# Designing a nanobody against a RadC homolog

The target is the DNA repair protein RadC homolog from Enterobacterales, possibly a single domain of it.

Target sequence: MAHQEREVFIVMYLDNQHCLLGCETLFTGTLSHTEVHPREVVKLALKHNAAAVILAHNHPSGTREISQQDKHITQRIVKALALVEVRVLDHLVVGNEVVSFAEQGLL

Starting nanobody, numbered sequentially along the chain: QVQLQESGGGLVQAGGSLRLSCAASGNTVNIIWTGWYRQAPGKEREFVAGITRALTSYADSVKGRFTISRDNAKNTVYLQMNSLKPEDTAVYYCAAFDLRTLEEYWGQGTQVTVSS

Every structure and outcome here reflects a computer model's view of the interface, not a laboratory measurement.

## Variant 1

How do the binder mutations Leu55 to Arg and Arg100 to Ser alter the predicted interaction?

It is diminished. Originally, Leu55 in CDR2 rests against target Leu89, while Arg100 in CDR3 grazes target Arg6. The variant has no reliable pose, so the starting design remains the parent sequence, the best so far.

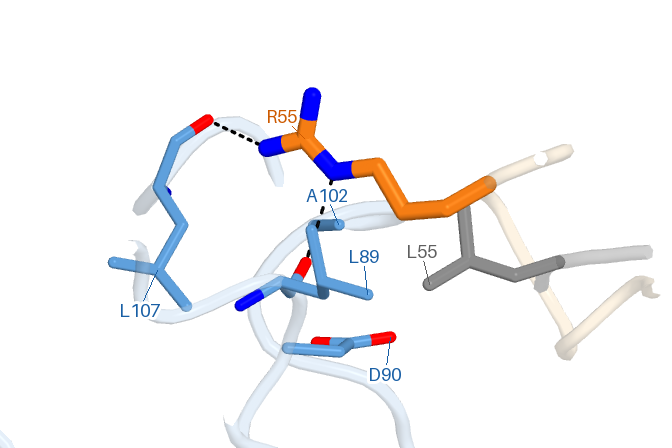
Leu55 to Arg near target Leu89 and Asp90, with the old side chain gray, the new one orange and target residues blue. Dashes in these pictures mark polar contacts in a single prediction; the text goes by what most predictions agree on, which may be fewer bonds.

## Variant 2

Is Arg100 to Trp with Leu102 to Phe a predicted gain, loss or neutral change?

A loss. In the parent sequence, CDR3's Leu102 lies against target Val8. Two aromatic rings may crowd this loop, but the model cannot place the variant confidently.

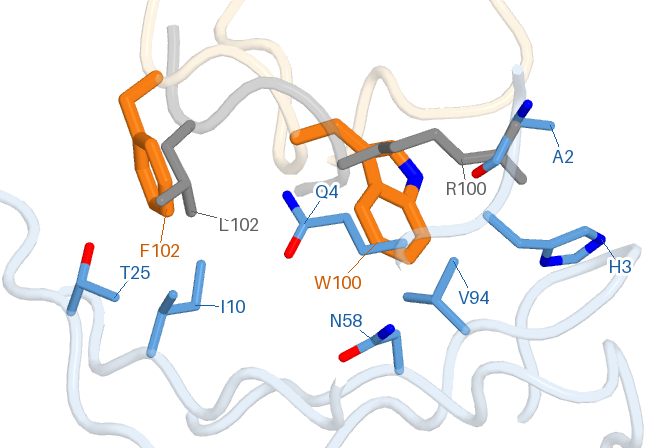
Arg100 to Trp and Leu102 to Phe near target Gln4, Ile10 and Thr25.

## Variant 3

Which way does Leu102 to Gln move predicted binding?

Upward. Glutamine keeps the contact with target Val8 and adds a hydrogen bond to target Thr25, which leucine cannot form and which probably explains the gain. This becomes the parent sequence.

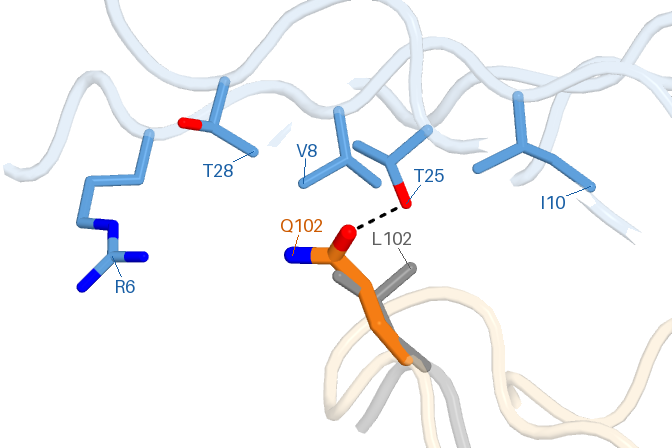
Leu102 to Gln near target Val8 and Thr25.

## Variant 4

Do Trp33 to Gly and Tyr58 to Gly cost any predicted binding?

Yes, and no dependable pose remains. Trp33 in CDR1 covers target Met12 and Leu20, while Tyr58 in CDR2 brushes target Gln17. Glycines remove both rings and may loosen the backbone.

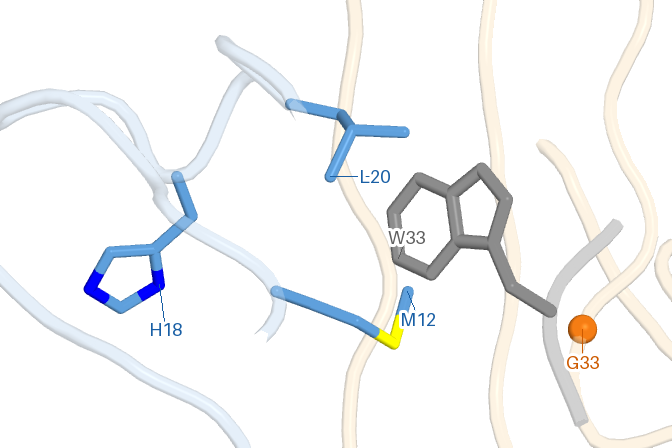
Trp33 to Gly near target Met12, His18 and Leu20.

## Variant 5

Would one expect Arg53 to Phe to bind less well than the parent sequence?

Yes, weaker binding is expected. Phenylalanine still touches target Val98, but this CDR2 position loses its hydrogen bond to that residue's backbone and its salt bridge with target Glu103, suggesting that positive charge matters. Binder Gln102 also leaves target Val8.

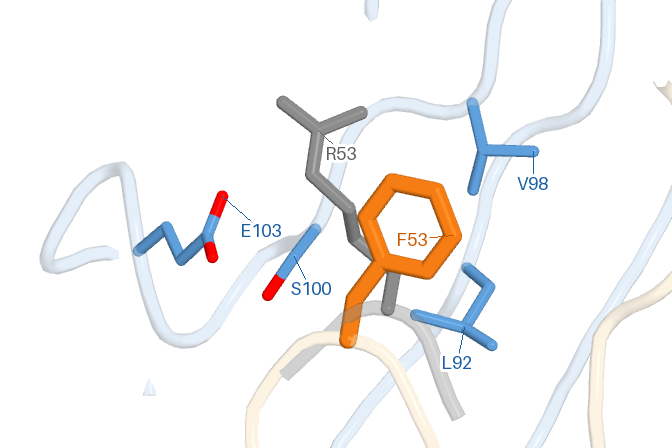
Arg53 to Phe near target Val98 and Glu103.

## Variant 6

What do Thr52 to Ile and Phe97 to Met do to the modelled interaction?

They weaken it. Thr52 in CDR2 normally meets target Leu92, and Phe97 in CDR3 meets target Ile10 and Cys23. Both replacements are hydrophobic, but without a trustworthy pose the cause is unclear.

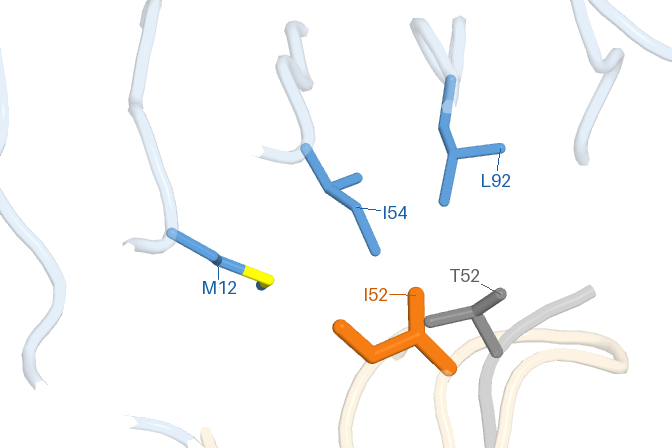
Thr52 to Ile near target Met12, Ile54 and Leu92.

## Variant 7

Does Leu55 to Tyr count as a gain, a loss or neutral for predicted binding?

A gain, and it joins the parent sequence. Leucine touches target Ile54 and Leu89, whereas tyrosine keeps only Leu89, so the contacts alone do not explain the improvement.

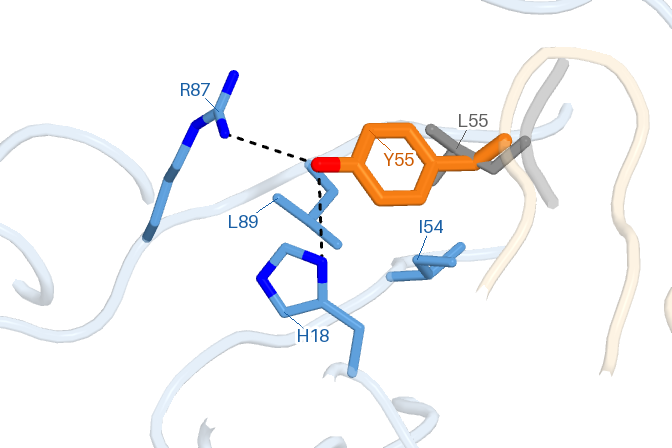
Leu55 to Tyr near target Ile54 and Leu89.

## Variant 8

In which direction do Ala54 to Gln and Glu104 to Asn shift predicted binding?

Downward. In CDR2, Gln54 extends alanine's contact with target Glu103 to target Ala102 and hydrogen-bonds to Glu103. In CDR3, Asn104 skims target Leu20, where glutamate has no steady partner. These additions leave the decline unexplained.

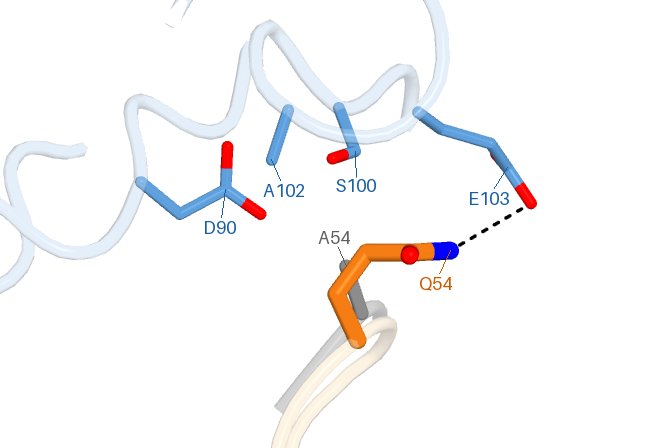
Ala54 to Gln near target Ala102 and Glu103.

## Variant 9

Is there a predicted cost to Ile32 to Thr with Trp33 to Phe?

Yes, a large one, with no confident placement. These CDR1 neighbors normally cover target Met12, Leu20 and Leu92. Smaller side chains, one of them polar, probably cover this hydrophobic patch poorly.

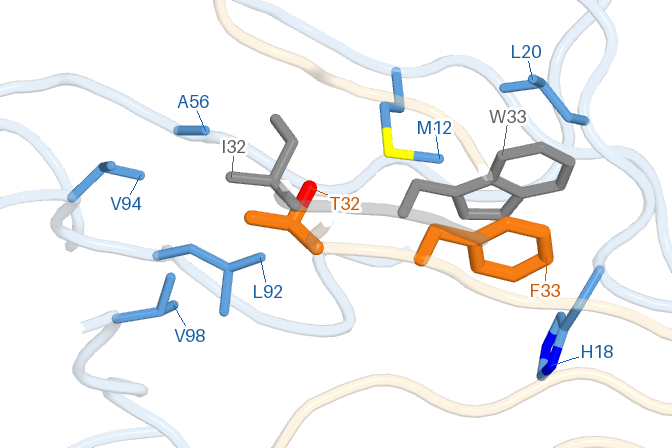
Ile32 to Thr and Trp33 to Phe near target Met12, Leu20 and Leu92.

## Variant 10

Should we anticipate weaker binding from Phe97 to Ser with Arg100 to Glu?

Yes, much weaker binding is predicted. Ser97 loses phenylalanine's hold on target Ile10 and Cys23. Glu100 gives up arginine's contact with target Glu5 and only grazes target Arg6 and Val8. Lost packing and reversed charge could both contribute.

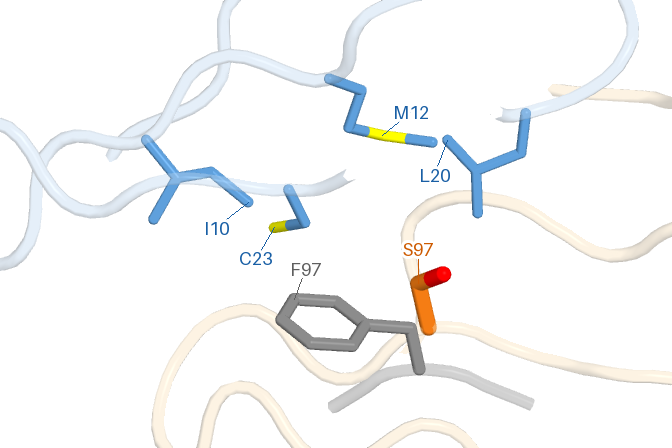
Phe97 to Ser near target Ile10 and Cys23.

## Variant 11

How does Leu99 to Val alter the predicted interaction?

It is diminished. In CDR3, leucine reaches target Ile10, Ala56, His57, Asn58 and Val94. Valine keeps only Ile10 and Val94 and seems too short for the pocket, even though binder Asn30 gains contact with Val94.

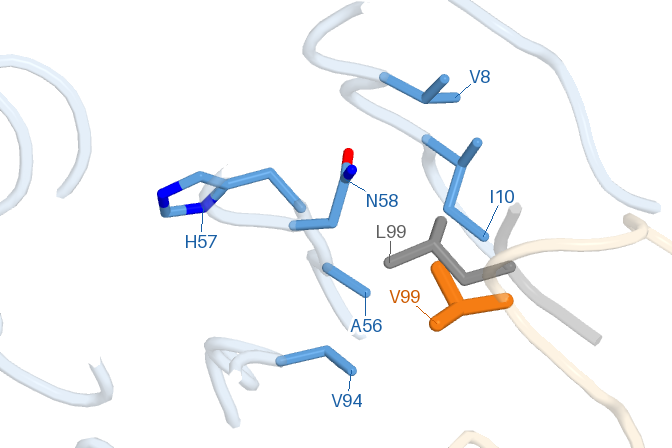
Leu99 to Val near target Ile10, Ala56, His57, Asn58 and Val94.

## Variant 12

Is Ala54 to Gln with Ser57 to Gly a modelled gain, loss or neutral change?

A gain, and both are carried forward. Gln54 again reaches target Ala102. Gly57 loses serine's hydrogen bond to the target His18 backbone, but binder Thr56 and Tyr58 form backbone hydrogen bonds with target His18 and Gln17, respectively. Binder Thr52 gains target Ile54, while binder Arg53 loses some packing. CDR2 may settle more favorably, though neither mutation is tested alone.

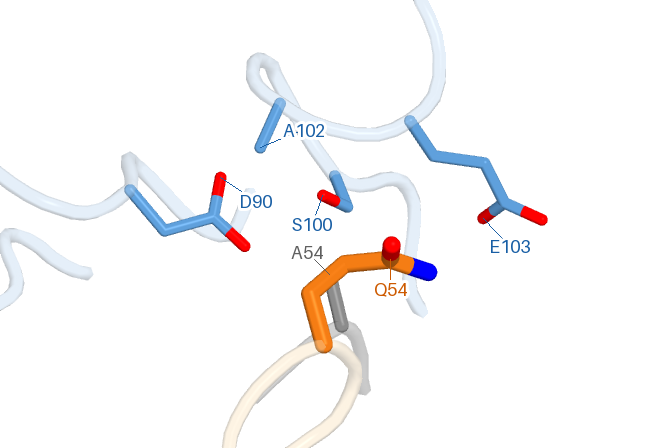
Ala54 to Gln near target Ser100, Ala102 and Glu103.

## Variant 13

Which way does predicted binding move with Arg100 to Leu?

Sharply downward. In this parent sequence, arginine forms a salt bridge with target Glu5. Leucine touches target Asn58 instead, apparently a poor exchange while that bridge is present.

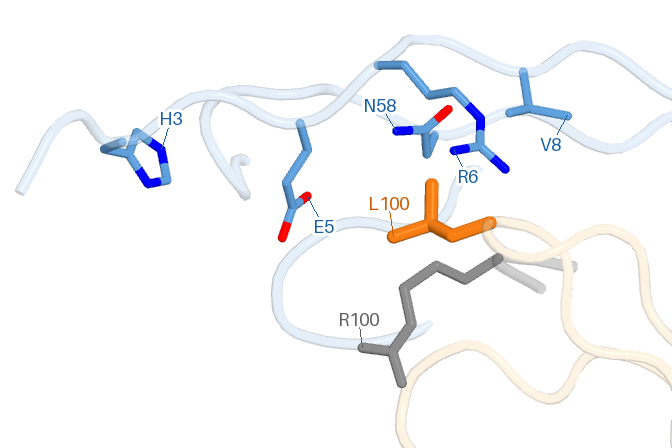
Arg100 to Leu near target Glu5 and Asn58.

## Variant 14

Does the reversion Gln102 to Leu cost any predicted binding?

Yes, a great deal. Leucine trades target Val8 and the hydrogen bond to target Thr25 for contact with target Ile10. Elsewhere, contacts reshuffle, and binder Arg53 and Tyr55 lose hydrogen bonds to the target backbone. Together with variant 3, this suggests that glutamine helps position the binder.

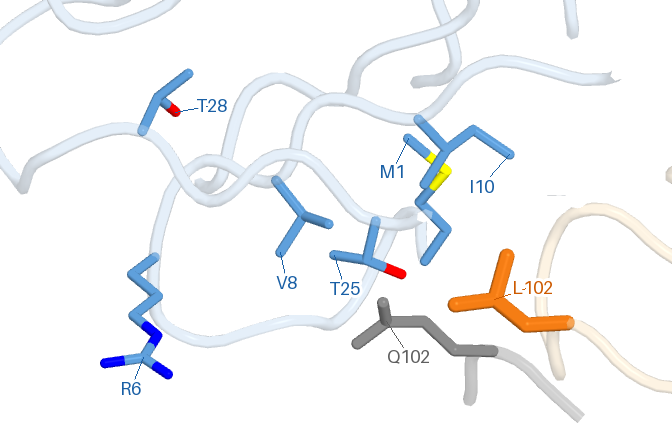
Gln102 to Leu near target Val8, Ile10 and Thr25.

## Variant 15

Would one expect Val29 to Ile to bind less well?

No, comparable binding is predicted, and the parent sequence keeps valine. In CDR1, valine skims target Val94 through Val98. Isoleucine sits against target Asn96 and Glu97, polar loop residues that probably offer an extra methylene little reward.

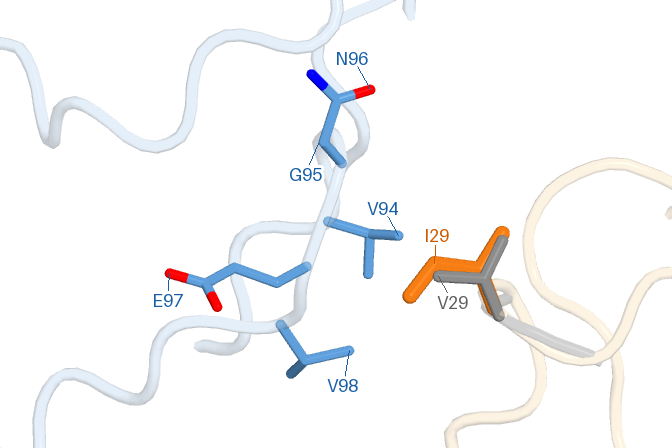
Val29 to Ile near target Asn96 and Glu97.

## Variant 16

How do Arg53 to Lys and Phe97 to Leu affect the predicted interaction?

It is enhanced, and both join the parent sequence. Lys53 keeps the salt bridge with target Glu103 and packs against target Val98 and Ser100. Leu97 retains target Cys23 while exchanging target Ile10 for Met12. Each preserves its position's chemistry, but the credit cannot be divided.

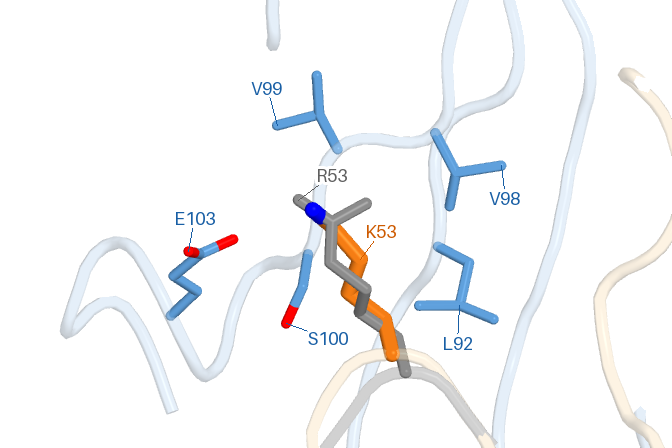
Arg53 to Lys near target Val98, Ser100 and Glu103.

## Variant 17

Is Ile32 to Gln with Tyr58 to Asp a predicted gain, loss or neutral change?

A large loss, leaving no credible pose. In the parent sequence, Ile32 rests on target Ile10, Met12 and Leu92, and Tyr58 pairs backbones with target Gln17. A polar amide probably suits that hydrophobic patch badly, though Asp58 may contribute.

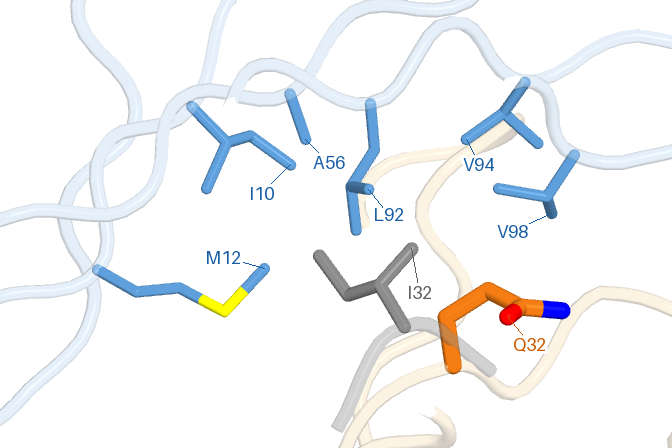
Ile32 to Gln near target Ile10, Met12 and Leu92.

## Variant 18

In which direction does Arg100 to Ile shift predicted binding?

Neither, so arginine stays. Isoleucine swaps target Glu5 for target Gln4, Val8 and Asn58, while binder Val29 and Gln102 lose some packing. Here arginine touches Glu5 without a salt bridge, which may explain the contrast with variant 13.

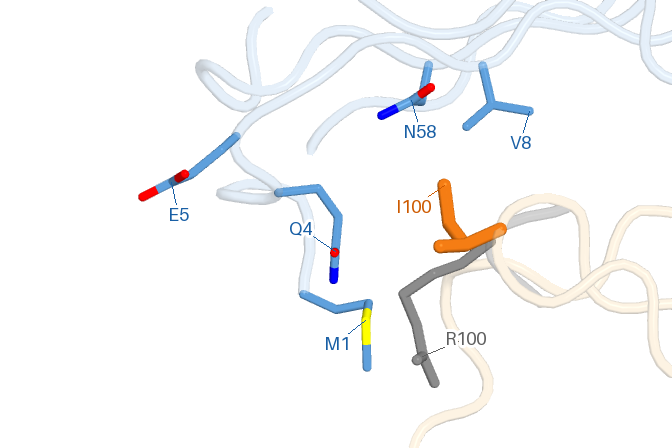
Arg100 to Ile near target Gln4, Glu5, Val8 and Asn58.

## What this target wants

Variant 16 is the best design, with a confidently modelled interface and far better predicted binding than the start. It carries Lys53, Gln54, Tyr55, Gly57, Leu97 and Gln102.

Final sequence: QVQLQESGGGLVQAGGSLRLSCAASGNTVNIIWTGWYRQAPGKEREFVAGITKQYTGYADSVKGRFTISRDNAKNTVYLQMNSLKPEDTAVYYCAALDLRTQEEYWGQGTQVTVSS

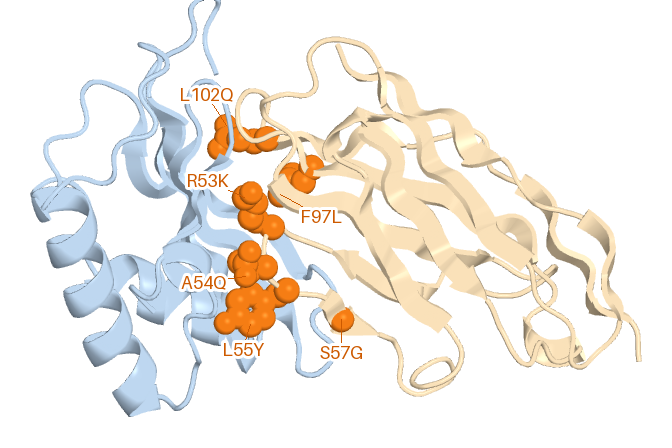
The final complex, with the target pale blue, the binder pale orange and side chains that differ from the start as orange spheres.

The predictions favor hydrophobic cover for the target's strands: binder Ile32, Trp33 and Leu97 around target Met12, and binder Leu99 reaching between target Ile10, Asn58 and Val94. Around this core, they favor a positive side chain at binder position 53 facing target Glu103, and glutamine at 102 hydrogen-bonding to target Thr25.

In CDR2, the models prefer Tyr55 against target Leu89 and the pairing of Gln54 with Gly57, which accompanies backbone hydrogen bonds to target Gln17 and His18. Binder position 29 tolerates isoleucine, while arginine is the safer choice at 100.

The predictions argue against shortening Leu99, removing the charge at 53 or returning leucine to 102. Small or polar replacements at binder positions 32, 33 and 97 also look unfavorable, although that evidence comes only from paired mutations.